The target is General stress protein 16O from Planctomycetia.

Target sequence: MSRQTAIAKLRAVLFQRRELIRSALRGDLHALRQLKNASGELADVALDSSDEEVSSQRAELESHELDAIDNALSRMNSGKFGNCEGCDKKIPLARLEILPFATLCIACQVKLENSGFADWTELTSSA

Starting binder: DEEEENKMYSENRKKFKNQFKKTRKQYLAFGKKNGISKKNMKKIIKIVYLIMTQEFIKKILKLEKEFVKKRQQ

Modelled complex:
Amino acid sequence: MSRQTAIAKLRAVLFQRRELIRSALRGDLHALRQLKNASGELADVALDSSDEEVSSQRAELESHELDAIDNALSRMNSGKFGNCEGCDKKIPLARLEILPFATLCIACQVKLENSGFADWTELTSSA
Amino acid sequence: DEEEENKMYSENRKKFKNQFKKTRKQYLAFGKKNGISKKNMKKIIKIVYLIMTQEFIKKILKLEKEFVKKRQQ
């Protein structure tokens, strides 16, 4: 698979993920309430993630991820997607397949995080 | 080297896909036993996928730091 073809597939994945996050932000509480009413270990894990307090925190996380997805799509449109902003080298496809909104290669990303500037960390909402 | 980096990503991506397949099966089986519609279970599984993906990304960021640290030695 060519790099160009792989990037086109990642674009489709980003569109799909964006719609998934938008759906989650609209909050389908009916489905979650059905899970809550059907008590059990698996239901407890999902309910811990779906209560109103956790839903507010998730909405903030998802808003940041939407911004990152939009940035990645913009970079695809301008031809900058997949090139490291720090060193200009091509970011490996294997990294982009996991982190499609990555703007830095692994070395530059780690250097940025060690410097205390953490825009990438804001996207993942690491506590 | 780029080949080792790609191996780290591909192995962990495969592990995540397998973990999600297992989790999806567990949630679908739970929904069936408890009379939750297939449509509603799909919505719940989408939320579970988002949560699992966020945790997976956190794990990858940690592994990247370890990977870079080892190569500097």
């Amino acid at each position: 698979m060519s790099r160009q073809t792989a990037i086109a597939k990642l674009r489709a994945v980003l569109f799909q993920r964006r719609e998934l996050i938008r759906s989650a932000l609209r909050g389908d509480l009916h489905a979650l309430r059905q899970l809550k009413n059907a008590s059990g270990e698996l239901a407890d894990v999902a309910l811990d993630s779906s209560d109103e307090e956790v839903s507010s925190q998730r909405a903030e996380l998802e808003s940041h991820e939407l911004d990152a997805i939009d940035n990645a799509l913009s970079r695809m449109n301008s031809g900058k997607f997949g090139n490291c902003e720090g060193c200009d080298k091509k970011i490996p496809l294997a990294r982009l397949e996991i982190l499609p909104f990555a703007t830095l290669c692994i070395a530059c990303q780690v250097k940025l995080e060690n410097s205390g500037f953490a825009d990438w960390t804001e996207l993942t909402s690491s506590a | 080297d780029e080949e080792e980096e790609n191996k780290m990503y591909s192995e962990n991506r495969k592990k995540f896909k397998n973990q999600f397949k297992k989790t999806r099966k567990q949630y679908l089986a739970f929904g069936k036993k408890n009379g939750i519609s297939k449509k509603n279970m799909k919505k719940i599984i989408k939320i579970v996928y988002l949560i699992m993906t966020q945790e997976f990304i956190k794990k990858i960021l940690k592994l990247e730091k370890e990977f870079v640290k080892k190569r500097q030695q």

Every structure and outcome here is a computed prediction, not a laboratory measurement.

## Variant 1

Q: The binder's mutations are phenylalanine 30 to asparagine, lysine 46 to glutamate and glutamine 54 to glutamate. Phe30 lies against target Leu35, Ala38, Ser39 and Leu42, Lys46 meets target Leu20, and Gln54 makes little contact. Is weaker binding predicted than for the starting baseline?

A: No, about the same, so the baseline stays. Asn30 retains only target Ala38, Glu46 still meets Leu20, and Glu54 forms a salt bridge with target Arg58, though near Glu65's like charge. Gains and losses may cancel.

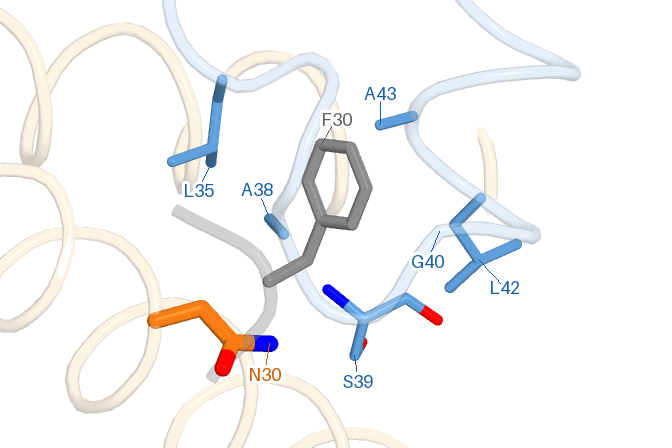
Phenylalanine 30 (gray) to asparagine (orange), with target residues including Leu35, Ala38 and Leu42 in blue. These views use one predicted model apiece and draw its polar contacts as dashes; a bond that most other predictions lack is treated as absent in the text.

## Variant 2

Q: Binder Glu5 touches target Ile106, Ile36 touches target Leu35, and Ile44 touches target Ala31 and Leu35. Is modelled binding tighter or looser after glutamate 5 to lysine, isoleucine 36 to alanine and isoleucine 44 to phenylalanine?

A: Far looser, with no reliable placement of the binder. Shrinking one isoleucine and enlarging the other may spoil the fit around target Leu35.

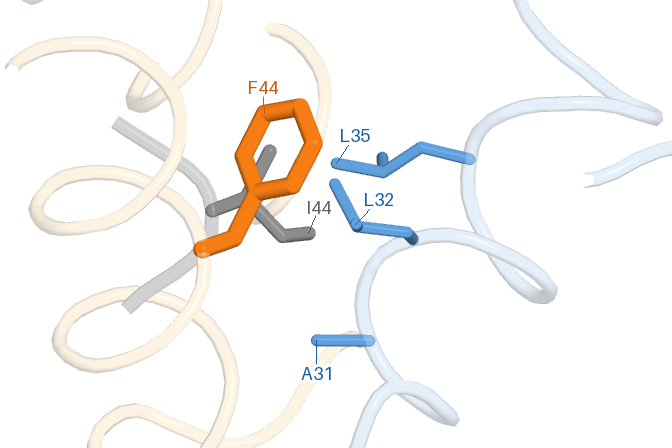
Isoleucine 44 to phenylalanine, beside target Ala31, Leu32 and Leu35.

## Variant 3

Q: Binder Lys58 and Leu61 only graze target Ala127 and Leu99, respectively. Would you keep or drop lysine 58 to leucine with leucine 61 to tyrosine?

A: Keep the pair as the new baseline; predicted binding improves. Tyr61 rests on target Leu99, Leu58 finds no consistent partner, and binder Thr53 gains a hydrogen bond to target Arg17. The larger ring plausibly covers more hydrophobic surface.

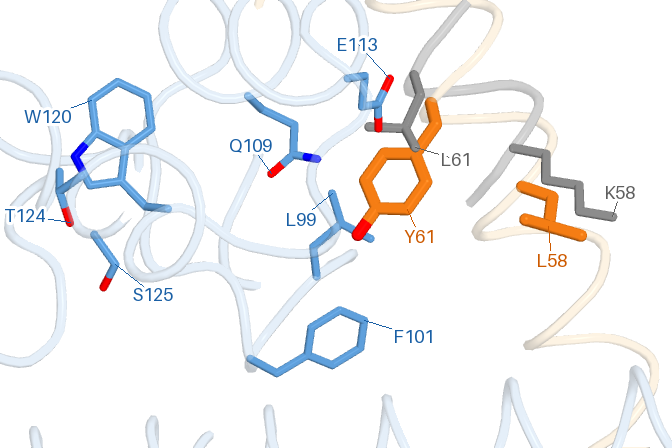
Leucine 61 to tyrosine and lysine 58 to leucine, with target Leu99, Trp120 and Thr124.

## Variant 4

Q: Binder Leu50 sits against target Leu20 and Ile21, and Ile60 against target Ile98 and Leu99. Should we expect better or worse binding after leucine 50 to tyrosine and isoleucine 60 to tyrosine?

A: Much worse, and no convincing complex emerges. One or both hydrophobic patches may lack room for a ring.

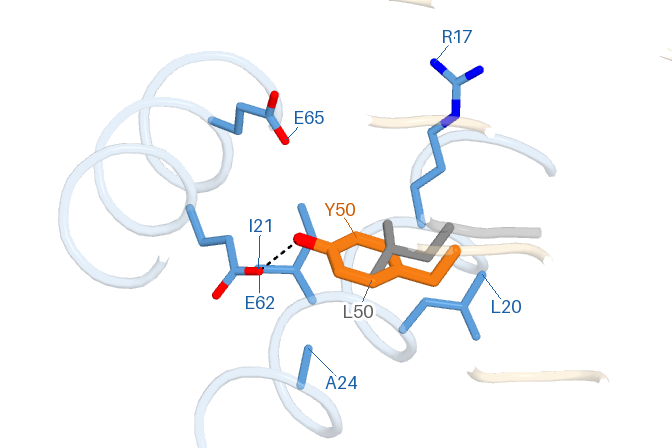
Leucine 50 to tyrosine, near target Arg17, Leu20 and Ile21.

## Variant 5

Q: Binder Glu64 forms a salt bridge with target Arg95 and, like Phe67, touches target Ile106. Do glutamate 64 to alanine and phenylalanine 67 to methionine make a weaker predicted binder?

A: Yes, far weaker, with its position uncertain. Losing the charge pair, the aromatic packing or both could be responsible.

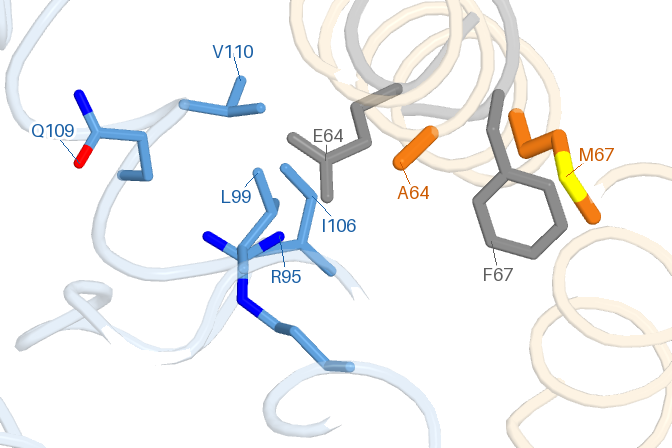
Glutamate 64 to alanine and phenylalanine 67 to methionine, by target Arg95 and Ile106.

## Variant 6

Q: Binder Gln54 now hydrogen-bonds to target Arg58 and Glu62, while Glu64 pairs with target Arg95. Where does glutamine 54 to tyrosine with glutamate 64 to tyrosine land relative to the baseline?

A: Far below it in predicted binding, without a dependable bound structure. Bulky rings probably cannot reproduce those polar links.

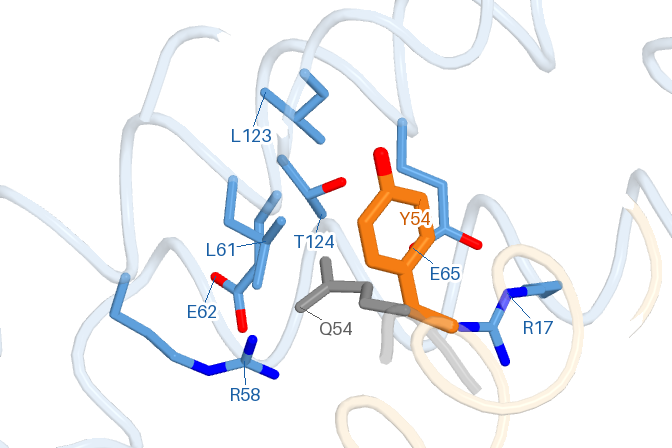
Glutamine 54 to tyrosine, among target Arg58, Glu62 and Glu65.

## Variant 7

Q: Binder Glu2 has no regular partner, Phe30 touches target Leu35, Ser39 and Leu42, and Ile51 touches target Val45, Leu47 and Arg58. Would glutamate 2 to glutamine, phenylalanine 30 to tyrosine and isoleucine 51 to arginine weaken binding?

A: No, this variant is predicted to bind better and becomes the baseline. Gln2 reaches target Pro92, and Tyr30 covers target Leu35 and Ala38. Arg51 lies against target Arg58 despite their like charges, so the contacts do not clearly explain the gain.

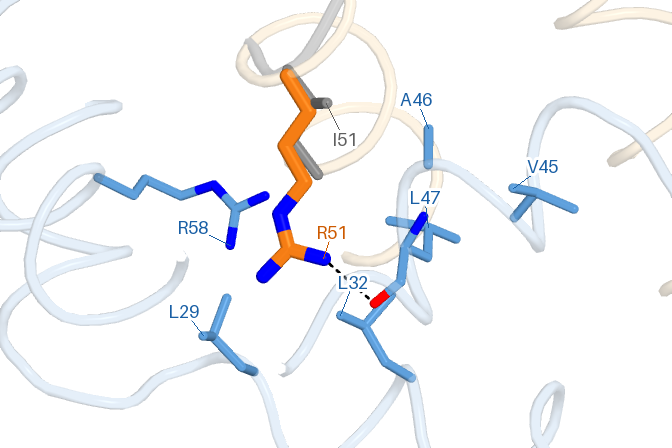
Isoleucine 51 to arginine, with target Val45, Leu47 and Arg58.

## Variant 8

Q: Binder Glu5 touches target Ile106, which Met8 only brushes, and Gln54 hydrogen-bonds to target Glu62. Tighter or looser after glutamate 5 to tyrosine, methionine 8 to phenylalanine and glutamine 54 to histidine?

A: Much looser, as modelled. Tyr5 stays on Ile106, Phe8 has no lasting contact, and His54 bonds to target Glu65 instead. Binder Gln2 and Asn6 lose target Pro92 and Ala94, suggesting that the first helix's tip shifts.

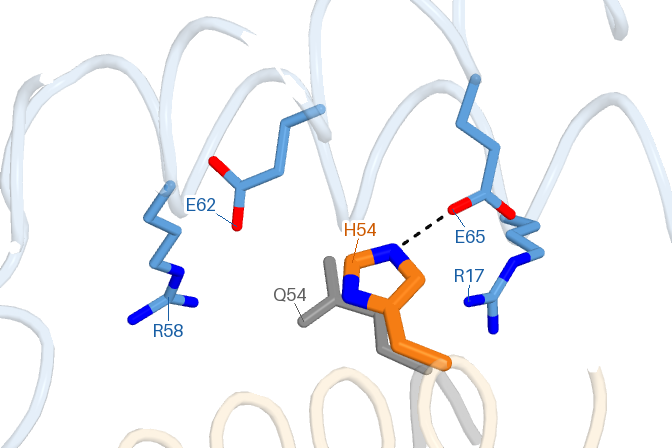
Glutamine 54 to histidine, near target Glu62 and Glu65.

## Variant 9

Q: Binder Lys17 lacks a steady partner, Ile47 touches target Leu29 and Leu32, and Tyr61 now touches target Gln109. Keep or drop lysine 17 to leucine, isoleucine 47 to phenylalanine and tyrosine 61 to arginine?

A: Either way; predicted binding hardly shifts, and the baseline stands. Leu17 remains unengaged, Phe47 spreads across target Leu20, Ser23, Ala24, Asp28 and Leu29, and Arg61 skims target Glu113. Broader packing at 47 may offset the ring lost at 61.

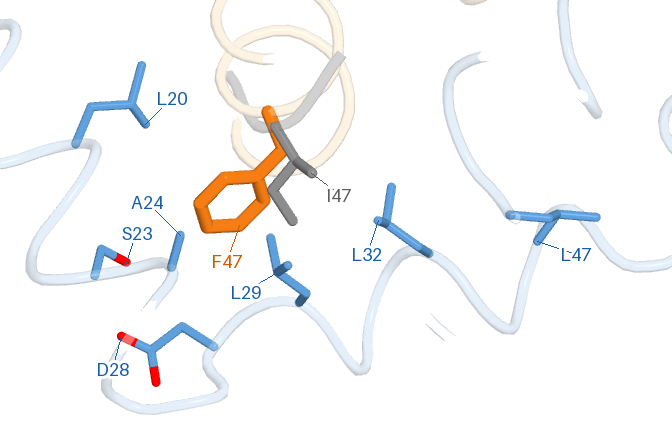
Isoleucine 47 to phenylalanine, with target Leu20, Ala24, Leu29 and Leu32.

## Variant 10

Q: Binder Tyr9 nestles against target Ala94, Arg95 and Ile98, hydrogen-bonding to the arginine, while Tyr49 grazes target Leu20. Is binding better or worse after tyrosine 9 to valine and tyrosine 49 to phenylalanine?

A: Far worse in the prediction, which cannot place the binder with confidence. Valine is the likelier cause, lacking both Tyr9's reach and its hydroxyl.

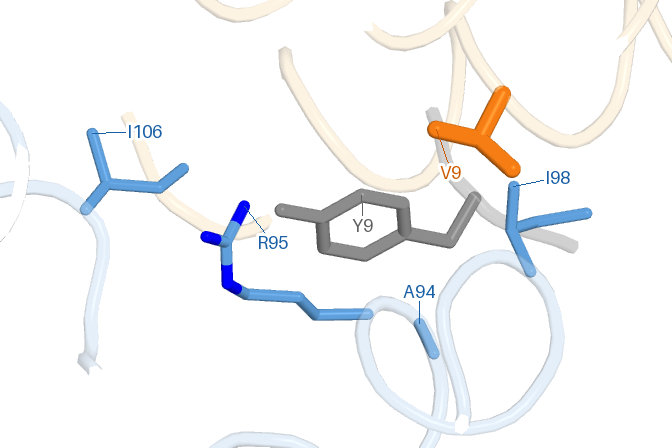
Tyrosine 9 to valine, beside target Ala94, Arg95 and Ile98.

## Variant 11

Q: Binder Arg13 pairs with target Glu97 and touches neighbouring Ile98, while Gln26 scarcely reaches target Glu41. Do arginine 13 to lysine and glutamine 26 to lysine make a weaker binder?

A: No, expected binding is essentially unchanged, and the baseline stays. Lys13 preserves the charge and both contacts. Lys26 adds a salt bridge to Glu41 without evident benefit, perhaps because water competes for these charges.

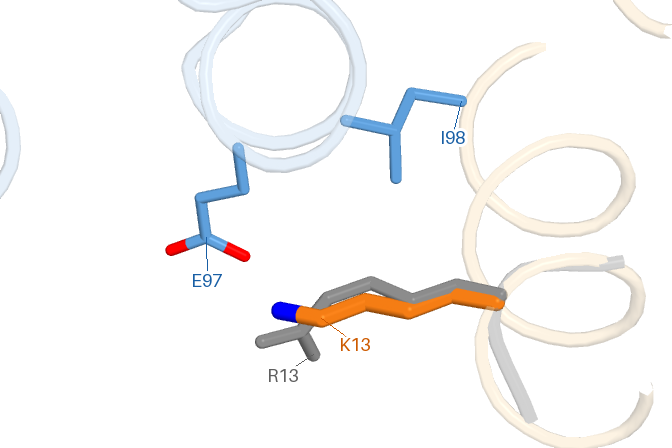
Arginine 13 to lysine, with target Glu97 and Ile98.

## Variant 12

Q: Binder Tyr30 covers target Leu35 and Ala38, and Glu64 engages target Arg95 and Ile106. Where does tyrosine 30 to arginine with glutamate 64 to aspartate land against the baseline?

A: Below it in computed binding. Asp64 keeps both contacts, and Arg30 adds polar links to target Ser39, Glu41 and Asp48. However, binder Arg13 loses target Ile98 and Ile47 loses target Leu32, so the new arrangement may cost hydrophobic packing.

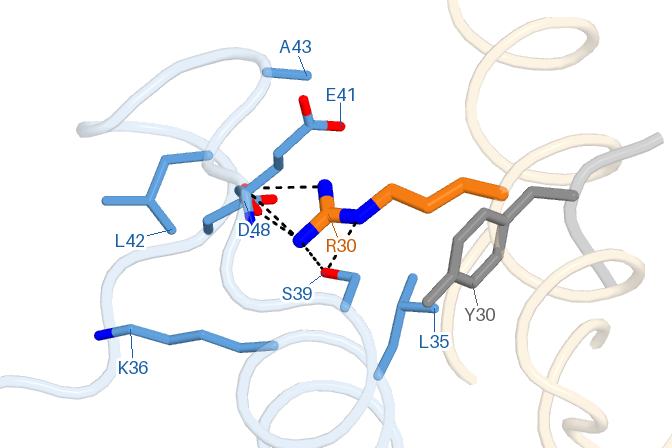
Tyrosine 30 to arginine, near target Leu35, Ser39, Glu41 and Asp48.

## Variant 13

Q: Binder Gln26 brushes target Glu41, and Glu64 pairs with target Arg95. Would a variant with glutamine 26 to asparagine and glutamate 64 to asparagine bind less well?

A: Yes, far less well by prediction. Asn26 has no stable contact, and neutral Asn64 touches target Ile106 but cannot form the salt bridge, which is probably the main loss.

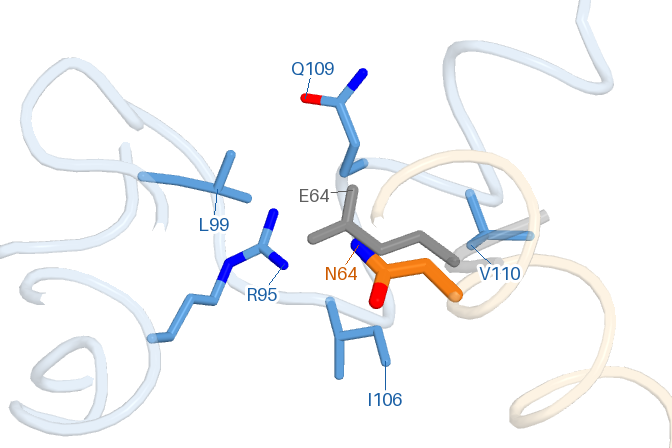
Glutamate 64 to asparagine, beside target Arg95 and Ile106.

## Variant 14

Q: Binder Tyr27 touches target Leu35, and Thr53 hydrogen-bonds to target Arg17. Is predicted binding tighter or looser after tyrosine 27 to phenylalanine and threonine 53 to serine?

A: Neither, really, so the baseline holds. Phe27 meets target Leu35, Leu42 and Val45, and Ser53 keeps the hydrogen bond. The retained ring and hydroxyl seem sufficient.

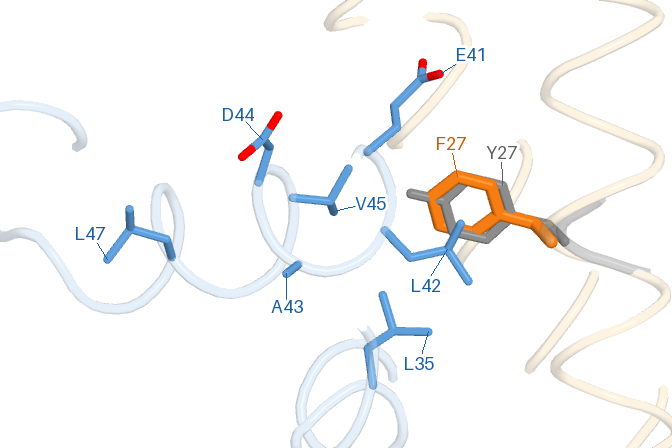
Tyrosine 27 to phenylalanine, with target Leu35, Leu42 and Val45.

## Variant 15

Q: Binder Leu50 contacts target Leu20 and Ile21, and Ile57 contacts target Leu99 and Phe101. Would you keep or drop leucine 50 to methionine with isoleucine 57 to leucine?

A: Drop it; predicted binding suffers badly. Met50 shifts to target Ile21 and Ala24, and Leu57 adds target Ile98, but hydrogen bonds to target Arg17 and Glu62 disappear. Shape apparently matters here as well as hydrophobicity.

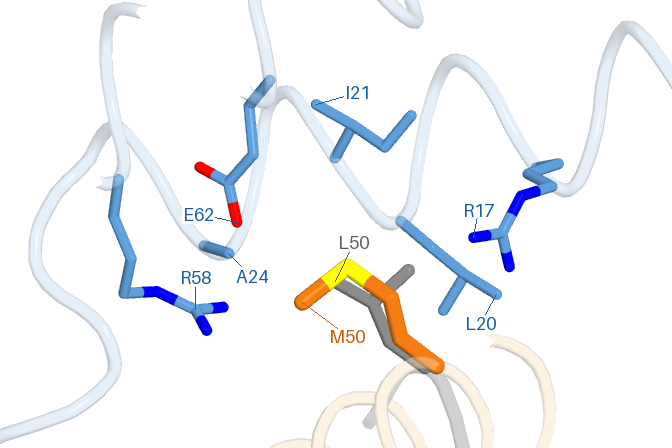
Leucine 50 to methionine, by target Leu20, Ile21 and Ala24.

## Variant 16

Q: Binder Gln54 hydrogen-bonds to target Glu62, and Phe56 leans on target Ile98. Is binding expected to be better or worse after glutamine 54 to threonine and phenylalanine 56 to leucine?

A: Better, making this the baseline. Thr54 makes only glancing contacts, Leu56 keeps Ile98, and binder Leu58 gains target Leu61. Smaller side chains may let the helix settle more snugly.

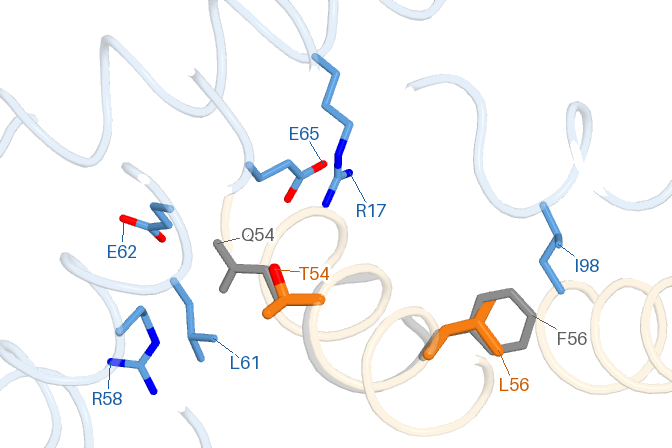
Glutamine 54 to threonine and phenylalanine 56 to leucine, with target Leu61, Glu62 and Ile98.

## Variant 17

Q: Binder Leu58 now touches target Leu61, Trp120 and Thr124, and Tyr61 touches target Leu99, Gln109, Glu113 and Trp120. Do leucine 58 to proline and tyrosine 61 to arginine weaken predicted binding?

A: Yes. Pro58 loses those contacts, and Arg61 pairs with target Glu113 but approaches the target's positive Arg95. Since variant 9 tolerates Arg61, helix-disrupting proline is the likelier cause.

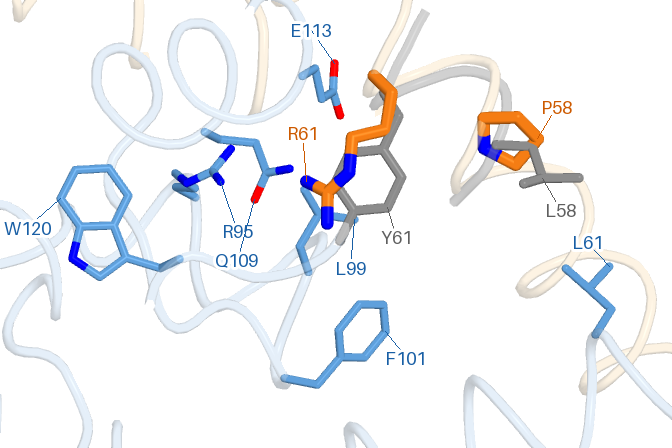
Tyrosine 61 to arginine and leucine 58 to proline, near target Arg95, Glu113 and Trp120.

## What the target wants

Variant 16, which carries forward the mutations of variants 3 and 7, is the best design and is predicted to bind far better than the start.

Final binder: DQEEENKMYSENRKKFKNQFKKTRKQYLAYGKKNGISKKNMKKIIKIVYLRMTTELILKIYKLEKEFVKKRQQ

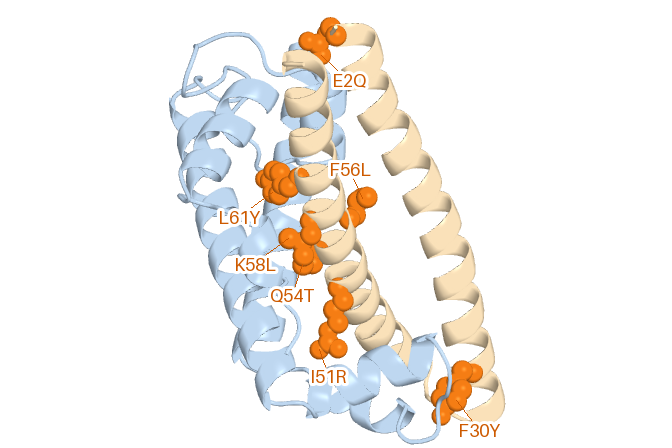
The final complex, with the target pale blue, the binder pale orange and side chains that differ from the start as orange spheres.

Because mutations come in groups, each position's role is an inference. The predictions favor binder Tyr9 and Glu64 around target Arg95, a positive residue at 13 for target Glu97, and a small hydroxyl side chain at 53 for target Arg17. Every variant replacing Glu64 falls behind, even with aspartate.

They also favor closely fitted hydrophobic residues: Ile44 by target Leu35, Leu50 by target Ile21, and Leu56, Ile57 and Ile60 over target Ile98, Leu99 and Phe101. Binder Leu58 and Tyr61 suit the surface around target Trp120, and Tyr30 suits target Leu35 and Ala38, though position 30 tolerates some change.

The predictions argue against rings at binder positions 44, 50, 54 and 60, reshaping Leu50 and Ile57 together, shortening Tyr9, and placing proline at 58.